Nanobody substitutions against a DUF7336 domain-containing protein

The target is a DUF7336 domain-containing protein from a viral metagenome, possibly just one domain of it: MAMVYLLVTGEYSDYSVKGVCSTKERAEALVKEYCELRVEEMELNGIPCPPKGYHCFCVGMRLSSGVVDYHERCDRGETPEFDVGPNRIVWTGFARDTRHAIKITNEKRIQELARRDLQGADKLEHF

The starting nanobody, numbered sequentially along its chain, is: QVQLVESGGGLVQPGRSLRLSCAASGYPSSRYYNAWYRQAPGKQRELVASIFKNGLPDYADSVKGRFTISRDNGKNTVYLQMNSLKPEDTAVYYCNVPFPNYWGQGTQVTVSS

Computed backbone of the complex, before any changes:
Amino acid sequence: MAMVYLLVTGEYSDYSVKGVCSTKERAEALVKEYCELRVEEMELNGIPCPPKGYHCFCVGMRLSSGVVDYHERCDRGETPEFDVGPNRIVWTGFARDTRHAIKITNEKRIQELARRDLQGADKLEHF
Amino acid sequence: QVQLVESGGGLVQPGRSLRLSCAASGYPSSRYYNAWYRQAPGKQRELVASIFKNGLPDYADSVKGRFTISRDNGKNTVYLQMNSLKPEDTAVYYCNVPFPNYWGQGTQVTVSS
């Protein structure tokens, strides 16, 4: 994973990106020359492109019942991922529409329930 | 290099409160999924609480109404407020970020009269 180093000033409404460096060493050298600059790290190409005809969705679902807690389009450049809480899951990823996103999330829910059943059979946990 | 450091554990009497902190360093995102796990002696590690990227919390049934997870994005720190502590809450508490799978070293919580 390639990283880039943003040179930024200000906060909140005054936040401004002044430049980008390919190495941390160059960014840190510029911060010494321009005292108002700060360095922020960012993954190069960290926001993947959806496949043609797909959009990014975020779906929350109750683990035991499959009830959808919420669903929305992810219009802020969210990275696909699957997060699991004690009693709910959140899936972010690419789907054609809301119905497709919910179907994918439910498949992930079923897989997670199965995984928990195997751990409940006294399997060794990774740590 | 990502590091998670837990703090705030200790020995307390039943019915008292503790606040655990998980400070994160070395990763690029300020908004992330975080989880707290605990492991009592002789038992499997269990997921206790989670906070999702959008701020929505989730709790194990055994701690609902007593524990509160929260996040301070400005400090890259996640908190677990533990109220009305019971002896069965005694465990080592671990902070986790599952992608990539990072863990802290843990902080001991002991609830004993």

All structures and outcomes here come from computation, and none is measured experimentally.

What happens with F52Y, given that F52 in the binder's CDR2 rests against target residues D83, V84, R88 and V90? The variant comes out far behind in the prediction, so the starting nanobody remains the working design. No reliable model of the complex emerges. Tyrosine adds only a hydroxyl, which suggests that this site has no room or no suitable partner for a polar group at the ring's tip.

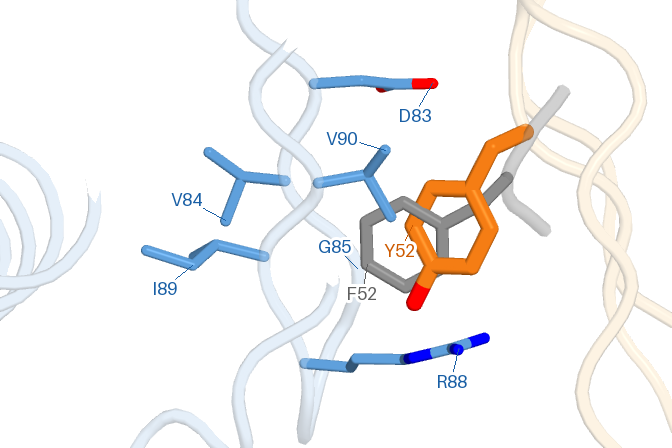
F52Y is shown with target D83, V84, R88 and V90, with the old side chain gray, the new one orange and the target's residues blue. Throughout, dashed lines are the polar contacts of just the one model drawn; the discussion ignores those that don't recur across predictions.

How does P28T fare, when the CDR1 proline only grazes target E41? It is predicted to be harmless but brings no gain, and is not kept. T28 makes no lasting contact with the target, so the position probably contributes little in this design.

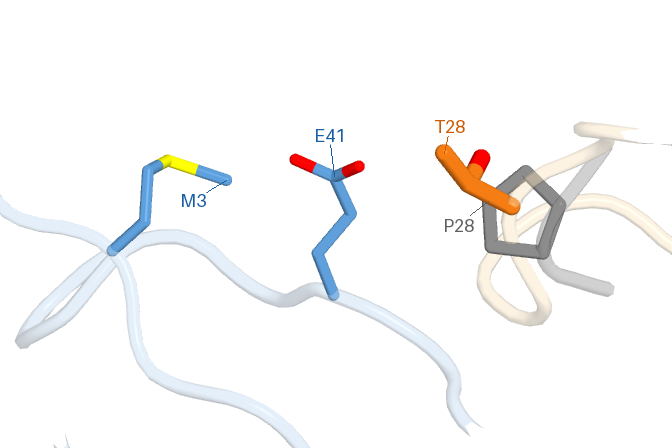
P28T is shown near target M3 and E41.

What do Y33D and P98R do together? Y33 in CDR1 lies against target D83 and V84 and hydrogen bonds to the V84 backbone, while P98 in CDR3 has no stable target contact. The pair is inferior by the score and is dropped. The binder's placement becomes uncertain. An aspartate beside target D83 could be repelled, and removing proline could loosen CDR3, but the two effects cannot be separated.

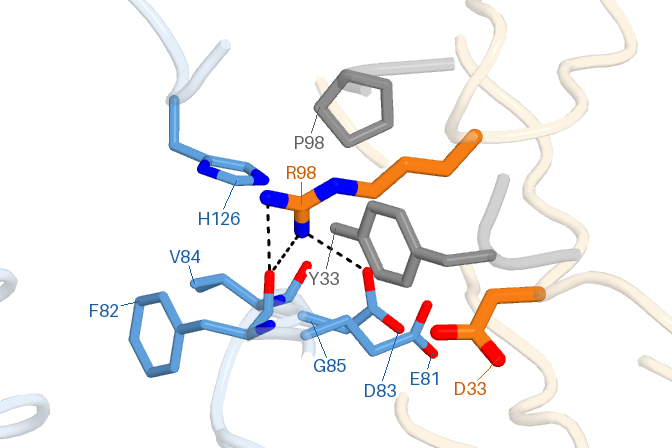
Y33D and P98R are shown with target E81 through G85 and H126.

What follows from combining F52L with Y59F in CDR2? F52 covers the target patch around V84 and V90, and Y59 uses its backbone to hydrogen bond to target N87. The combination is predicted to be harmful and is set aside, with no dependable structure to inspect. Phenylalanine could still make a backbone bond at 59, so losing the ring at 52 is a plausible cause, though it is not isolated.

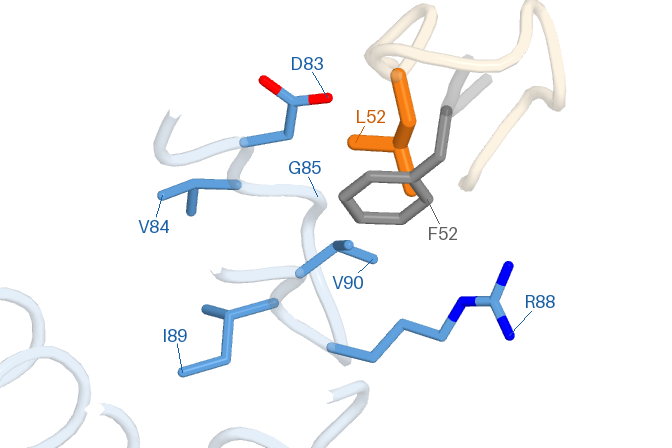
F52L is shown among target D83, V84, R88 and V90.

How does the binder respond to Y33H with D58E? Y33 touches target D83 and V84, while D58 in CDR2 lies along the target's G85 to R88 stretch and hydrogen bonds to the backbone of N87 and R88. This variant comes out behind in the prediction and is not carried forward. Its contacts cannot be read with confidence. Either the smaller ring at 33 or the longer acid at 58 might disturb the fit.

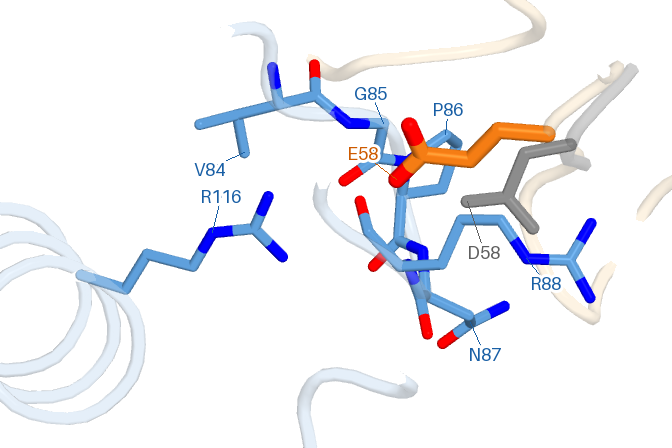
D58E is overlaid on the earlier design's pose, with target V84 through R88 and R116.

What about Y59W alone, where the tyrosine's contact is a backbone hydrogen bond to target N87? By the score it is inferior, and tyrosine stays. The model settles on no trustworthy arrangement. The bulky indole may crowd its surroundings and shift the backbone, but there are no contacts to confirm this.

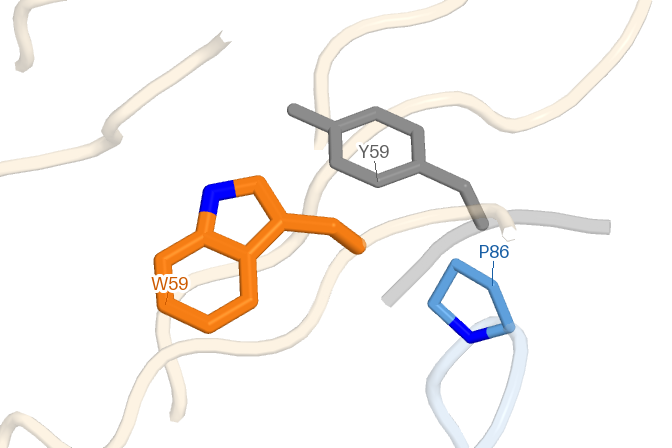
Y59W is shown beside target P86.

What does Y33H do by itself, replacing the tyrosine that contacts target D83 and bonds to the V84 backbone? It comes out ahead in the prediction and enters the working design. H33 sits against target D83, without the old hydrogen bond. Elsewhere, binder D58 gains a salt bridge with target R88 and binder Q44 reaches target K123, while binder P57 loses its backbone bond to R88. The smaller ring may let the nanobody settle more favorably. This result also points to D58E as the liability in the earlier pair, perhaps because glutamate is too long for the backbone bonds that aspartate makes.

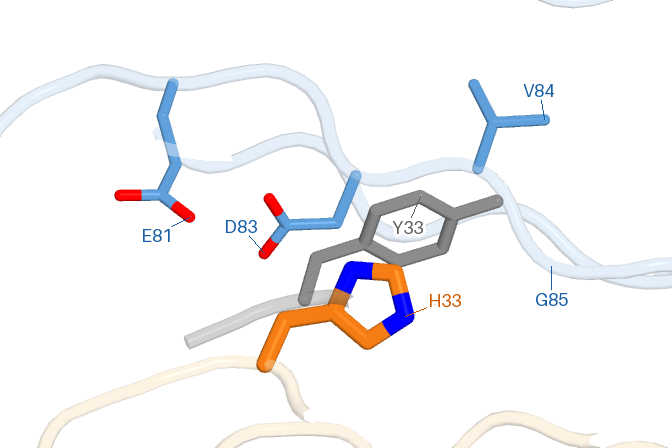
Y33H is shown with target E81, D83, V84 and G85.

Does Y59L change anything, at the position whose backbone bonds to target N87? The variant is about level in the prediction, and the working design keeps Y59. L59 preserves the bond, although binder Q44 and L56 lose contact with target K123 and Y70, respectively. A main-chain interaction apparently does not require tyrosine, though the tryptophan result shows that not every side chain suits.

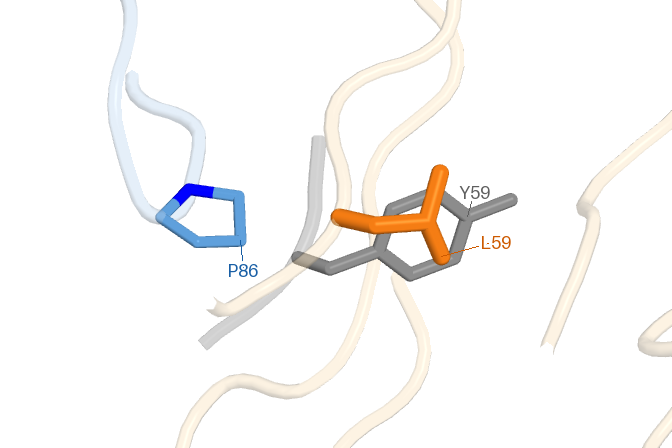
Y59L is shown next to target P86.

How do the CDR2 substitutions S50N and L56F perform together? S50 just brushes target V84, G85 and P86, and L56 leans on target Y70. The pair is predicted to be harmful and is discarded. N50 remains in only glancing contact, whereas F56 spreads across target D69, Y70 and R88. The wider contact does not explain the setback, though one of the larger side chains may strain the loop.

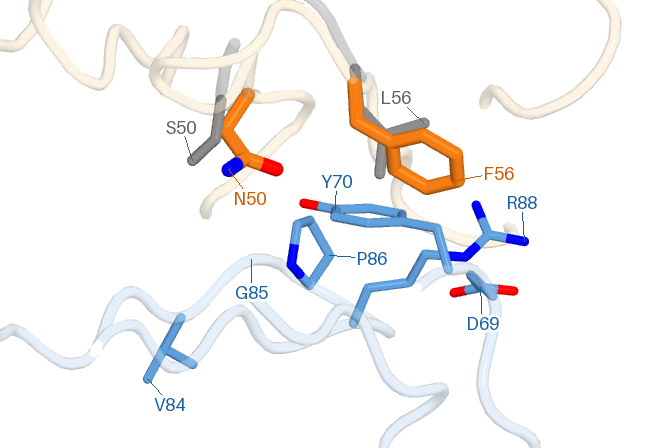
L56F and S50N are shown with target D69, Y70, V84 through P86 and R88.

What is the effect of F52M, with the ring now lying against target D83, R88 and V90? The variant is far inferior by the score, so F52 stays. No convincing complex is modelled. Methionine is hydrophobic but flexible, so this site seems to need the flat, rigid shape of phenylalanine as well as its nonpolar character.

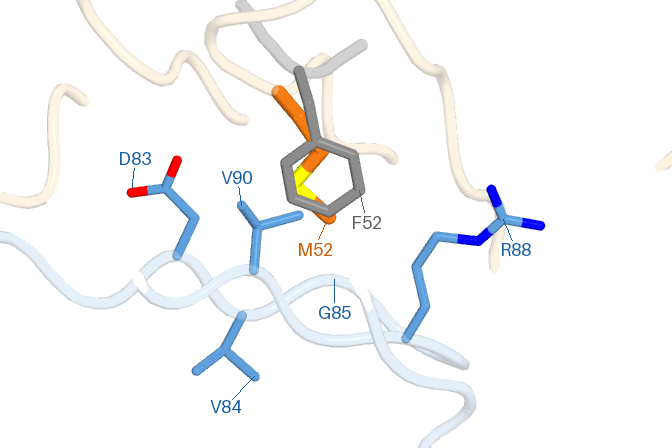
F52M is shown among target D83, V84, G85, R88 and V90.

Where do S30V and P57T leave the design? S30 in CDR1 has no consistent target partner, and P57 in CDR2 only skims target R88. Together they come out behind in the prediction, and neither is kept. V30 still finds no partner. T57 makes a backbone hydrogen bond to R88, but binder D58 loses its salt bridge to that arginine and binder Q44 leaves target K123. That may be a poor exchange, although neither substitution is tested alone.

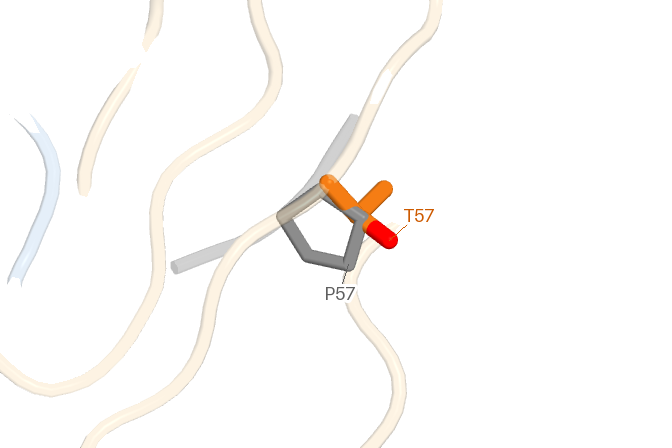
P57T is shown, with no target residue close enough to be drawn.

What comes of pairing Y27R with N54D? Y27 in CDR1 makes no regular contact with the target, while N54 in CDR2 touches target Y70 and hydrogen bonds to it. The pair is predicted to be helpful, and both join H33 in the working design. R27 lies against target Y15. D54 still touches Y70, but trades the hydrogen bond for a salt bridge with target R88, as binder D58 loses its own bridge. Binder P28 also meets Y15, binder K53 bonds to target T92, and binder L56 shifts from Y70 to R88. An acid beside the arginine and a new foothold for CDR1 could both contribute.

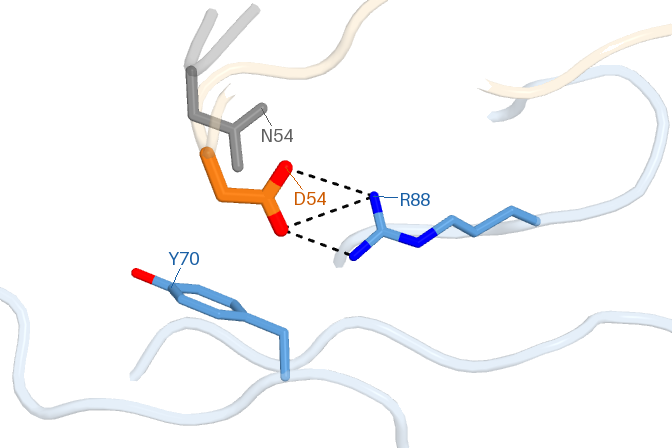
N54D is shown with target Y70 and R88.

How does L56F fare alongside F99H? L56 now rests on target R88, and F99 in CDR3 has only a faint contact with target E81. The variant is roughly equal by the score and is not adopted. F56 keeps the R88 contact, while H99 sits against E81 and hydrogen bonds to target D83 and the backbone of target F82. These new bonds may only repay the cost of taking polar groups out of water.

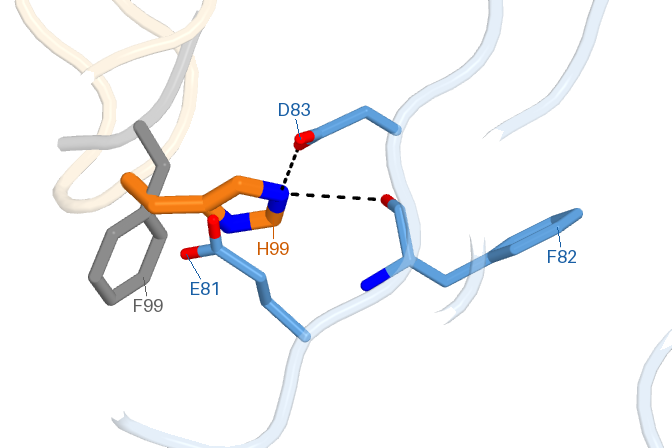
F99H is shown with target E81, F82 and D83.

What does F52D do, where the phenylalanine now touches target D83, V84, G85, R88 and V90? It is predicted to be very harmful and is rejected. The binder can no longer be placed reliably. Although target R88 offers a positive charge, aspartate probably leaves the two valines uncovered and is repelled by target D83.

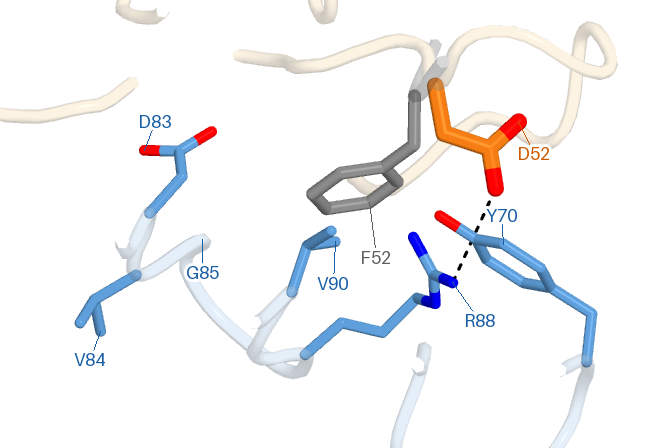
F52D is shown among target Y70, D83, V84, R88 and V90.

And L56G, which removes the side chain resting on target R88? This variant falls far behind in the prediction, and leucine stays. There is no credible structure to examine. Glycine may both deprive the arginine of a packing surface and make CDR2 too flexible. Since the variants containing F56 are level or behind, some bulk seems necessary here, with no sign that more is helpful.

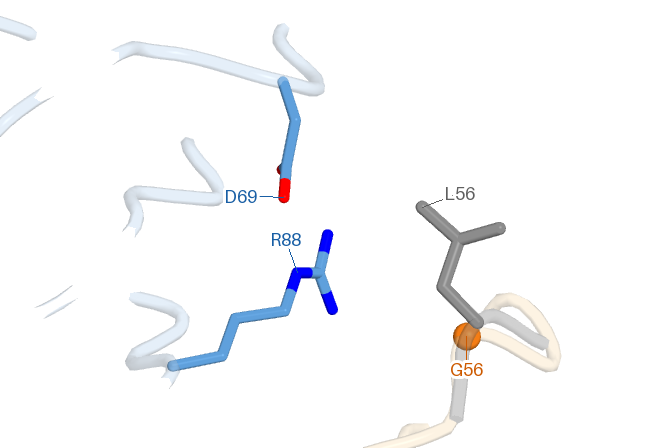
L56G is overlaid on the earlier design's pose, with target D69 and R88.

What results from S30R with F99V, when S30 has no settled target contact and F99 only grazes target E81? The variant is superior by the score and becomes the working design. R30 forms a salt bridge with E81, and V99 fits against the same glutamate. Binder R31 gains a salt bridge with target E72 and a contact with target R76, and binder K53 meets target C58. Added positive charge plausibly suits this acidic area, and the compact valine may allow a closer approach, but the credit cannot be divided.

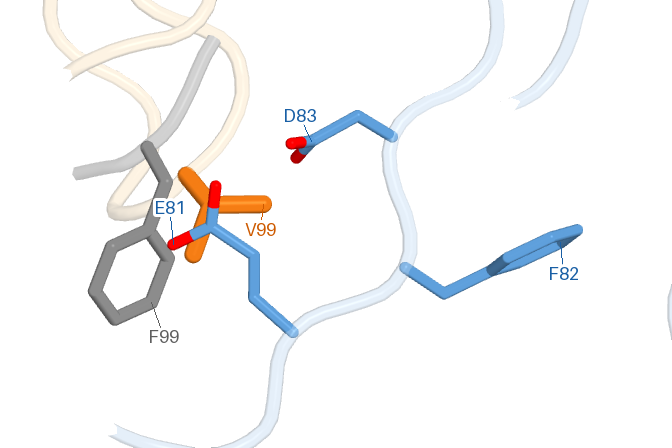
F99V is shown beside target E81, F82 and D83.

How does K53N turn out, given that this CDR2 lysine touches target C58, forms a salt bridge with target E81 and hydrogen bonds to target T92? It comes out behind in the prediction, so K53 is retained. N53 makes only marginal contact with target C58, D83, V90 and T92, and binder R31 loses its hold on target E72 and R76. The short, neutral amide probably lacks both the reach and the charge this position uses.

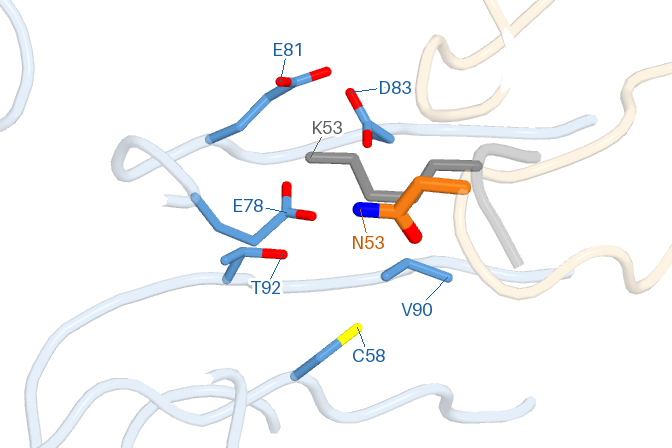
K53N is shown with target C58, E81, D83, V90 and T92.

The best design overall carries Y27R, S30R, Y33H, N54D and F99V. It comes out far ahead of the starting nanobody in the prediction, with a confidently modelled interface. Its sequence is: QVQLVESGGGLVQPGRSLRLSCAASGRPSRRYHNAWYRQAPGKQRELVASIFKDGLPDYADSVKGRFTISRDNGKNTVYLQMNSLKPEDTAVYYCNVPVPNYWGQGTQVTVSS

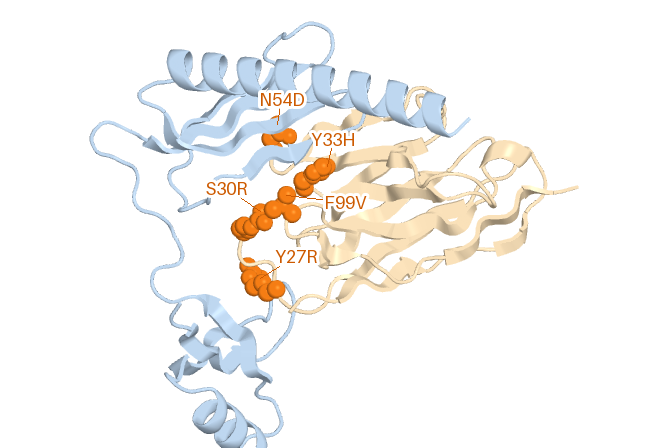
The whole final complex is shown with the target pale blue, the binder pale orange and the side chains that differ from the start as orange spheres.

Against this target, the predictions favor an interface centered on CDR2. They prefer phenylalanine at binder position 52, lying across target D83, V84, G85, R88 and V90. Around it, they favor a long, positive K53 reaching target E81 and T92, a hydrophobic L56 against target R88, and a short, acidic D58 bonding to the backbone of target N87 and R88. Binder position 59 acts through its backbone and accepts tyrosine or leucine.

In CDR1, the predictions prefer histidine to tyrosine at 33, beside target D83 and V84. Two further gains are supported only as pairs: binder R27 on target Y15 together with an acidic D54 at target R88, and a basic R30 together with a compact V99, both at target E81. Binder R31 extends the charge matching to target E72 and E78.

The predictions most strongly disfavor replacing F52 with tyrosine, methionine or aspartate, or cutting L56 back to glycine. They also weigh against asparagine at 53, glutamate at 58 and tryptophan at 59, and they do not reward extra packing or hydrogen bonds for their own sake.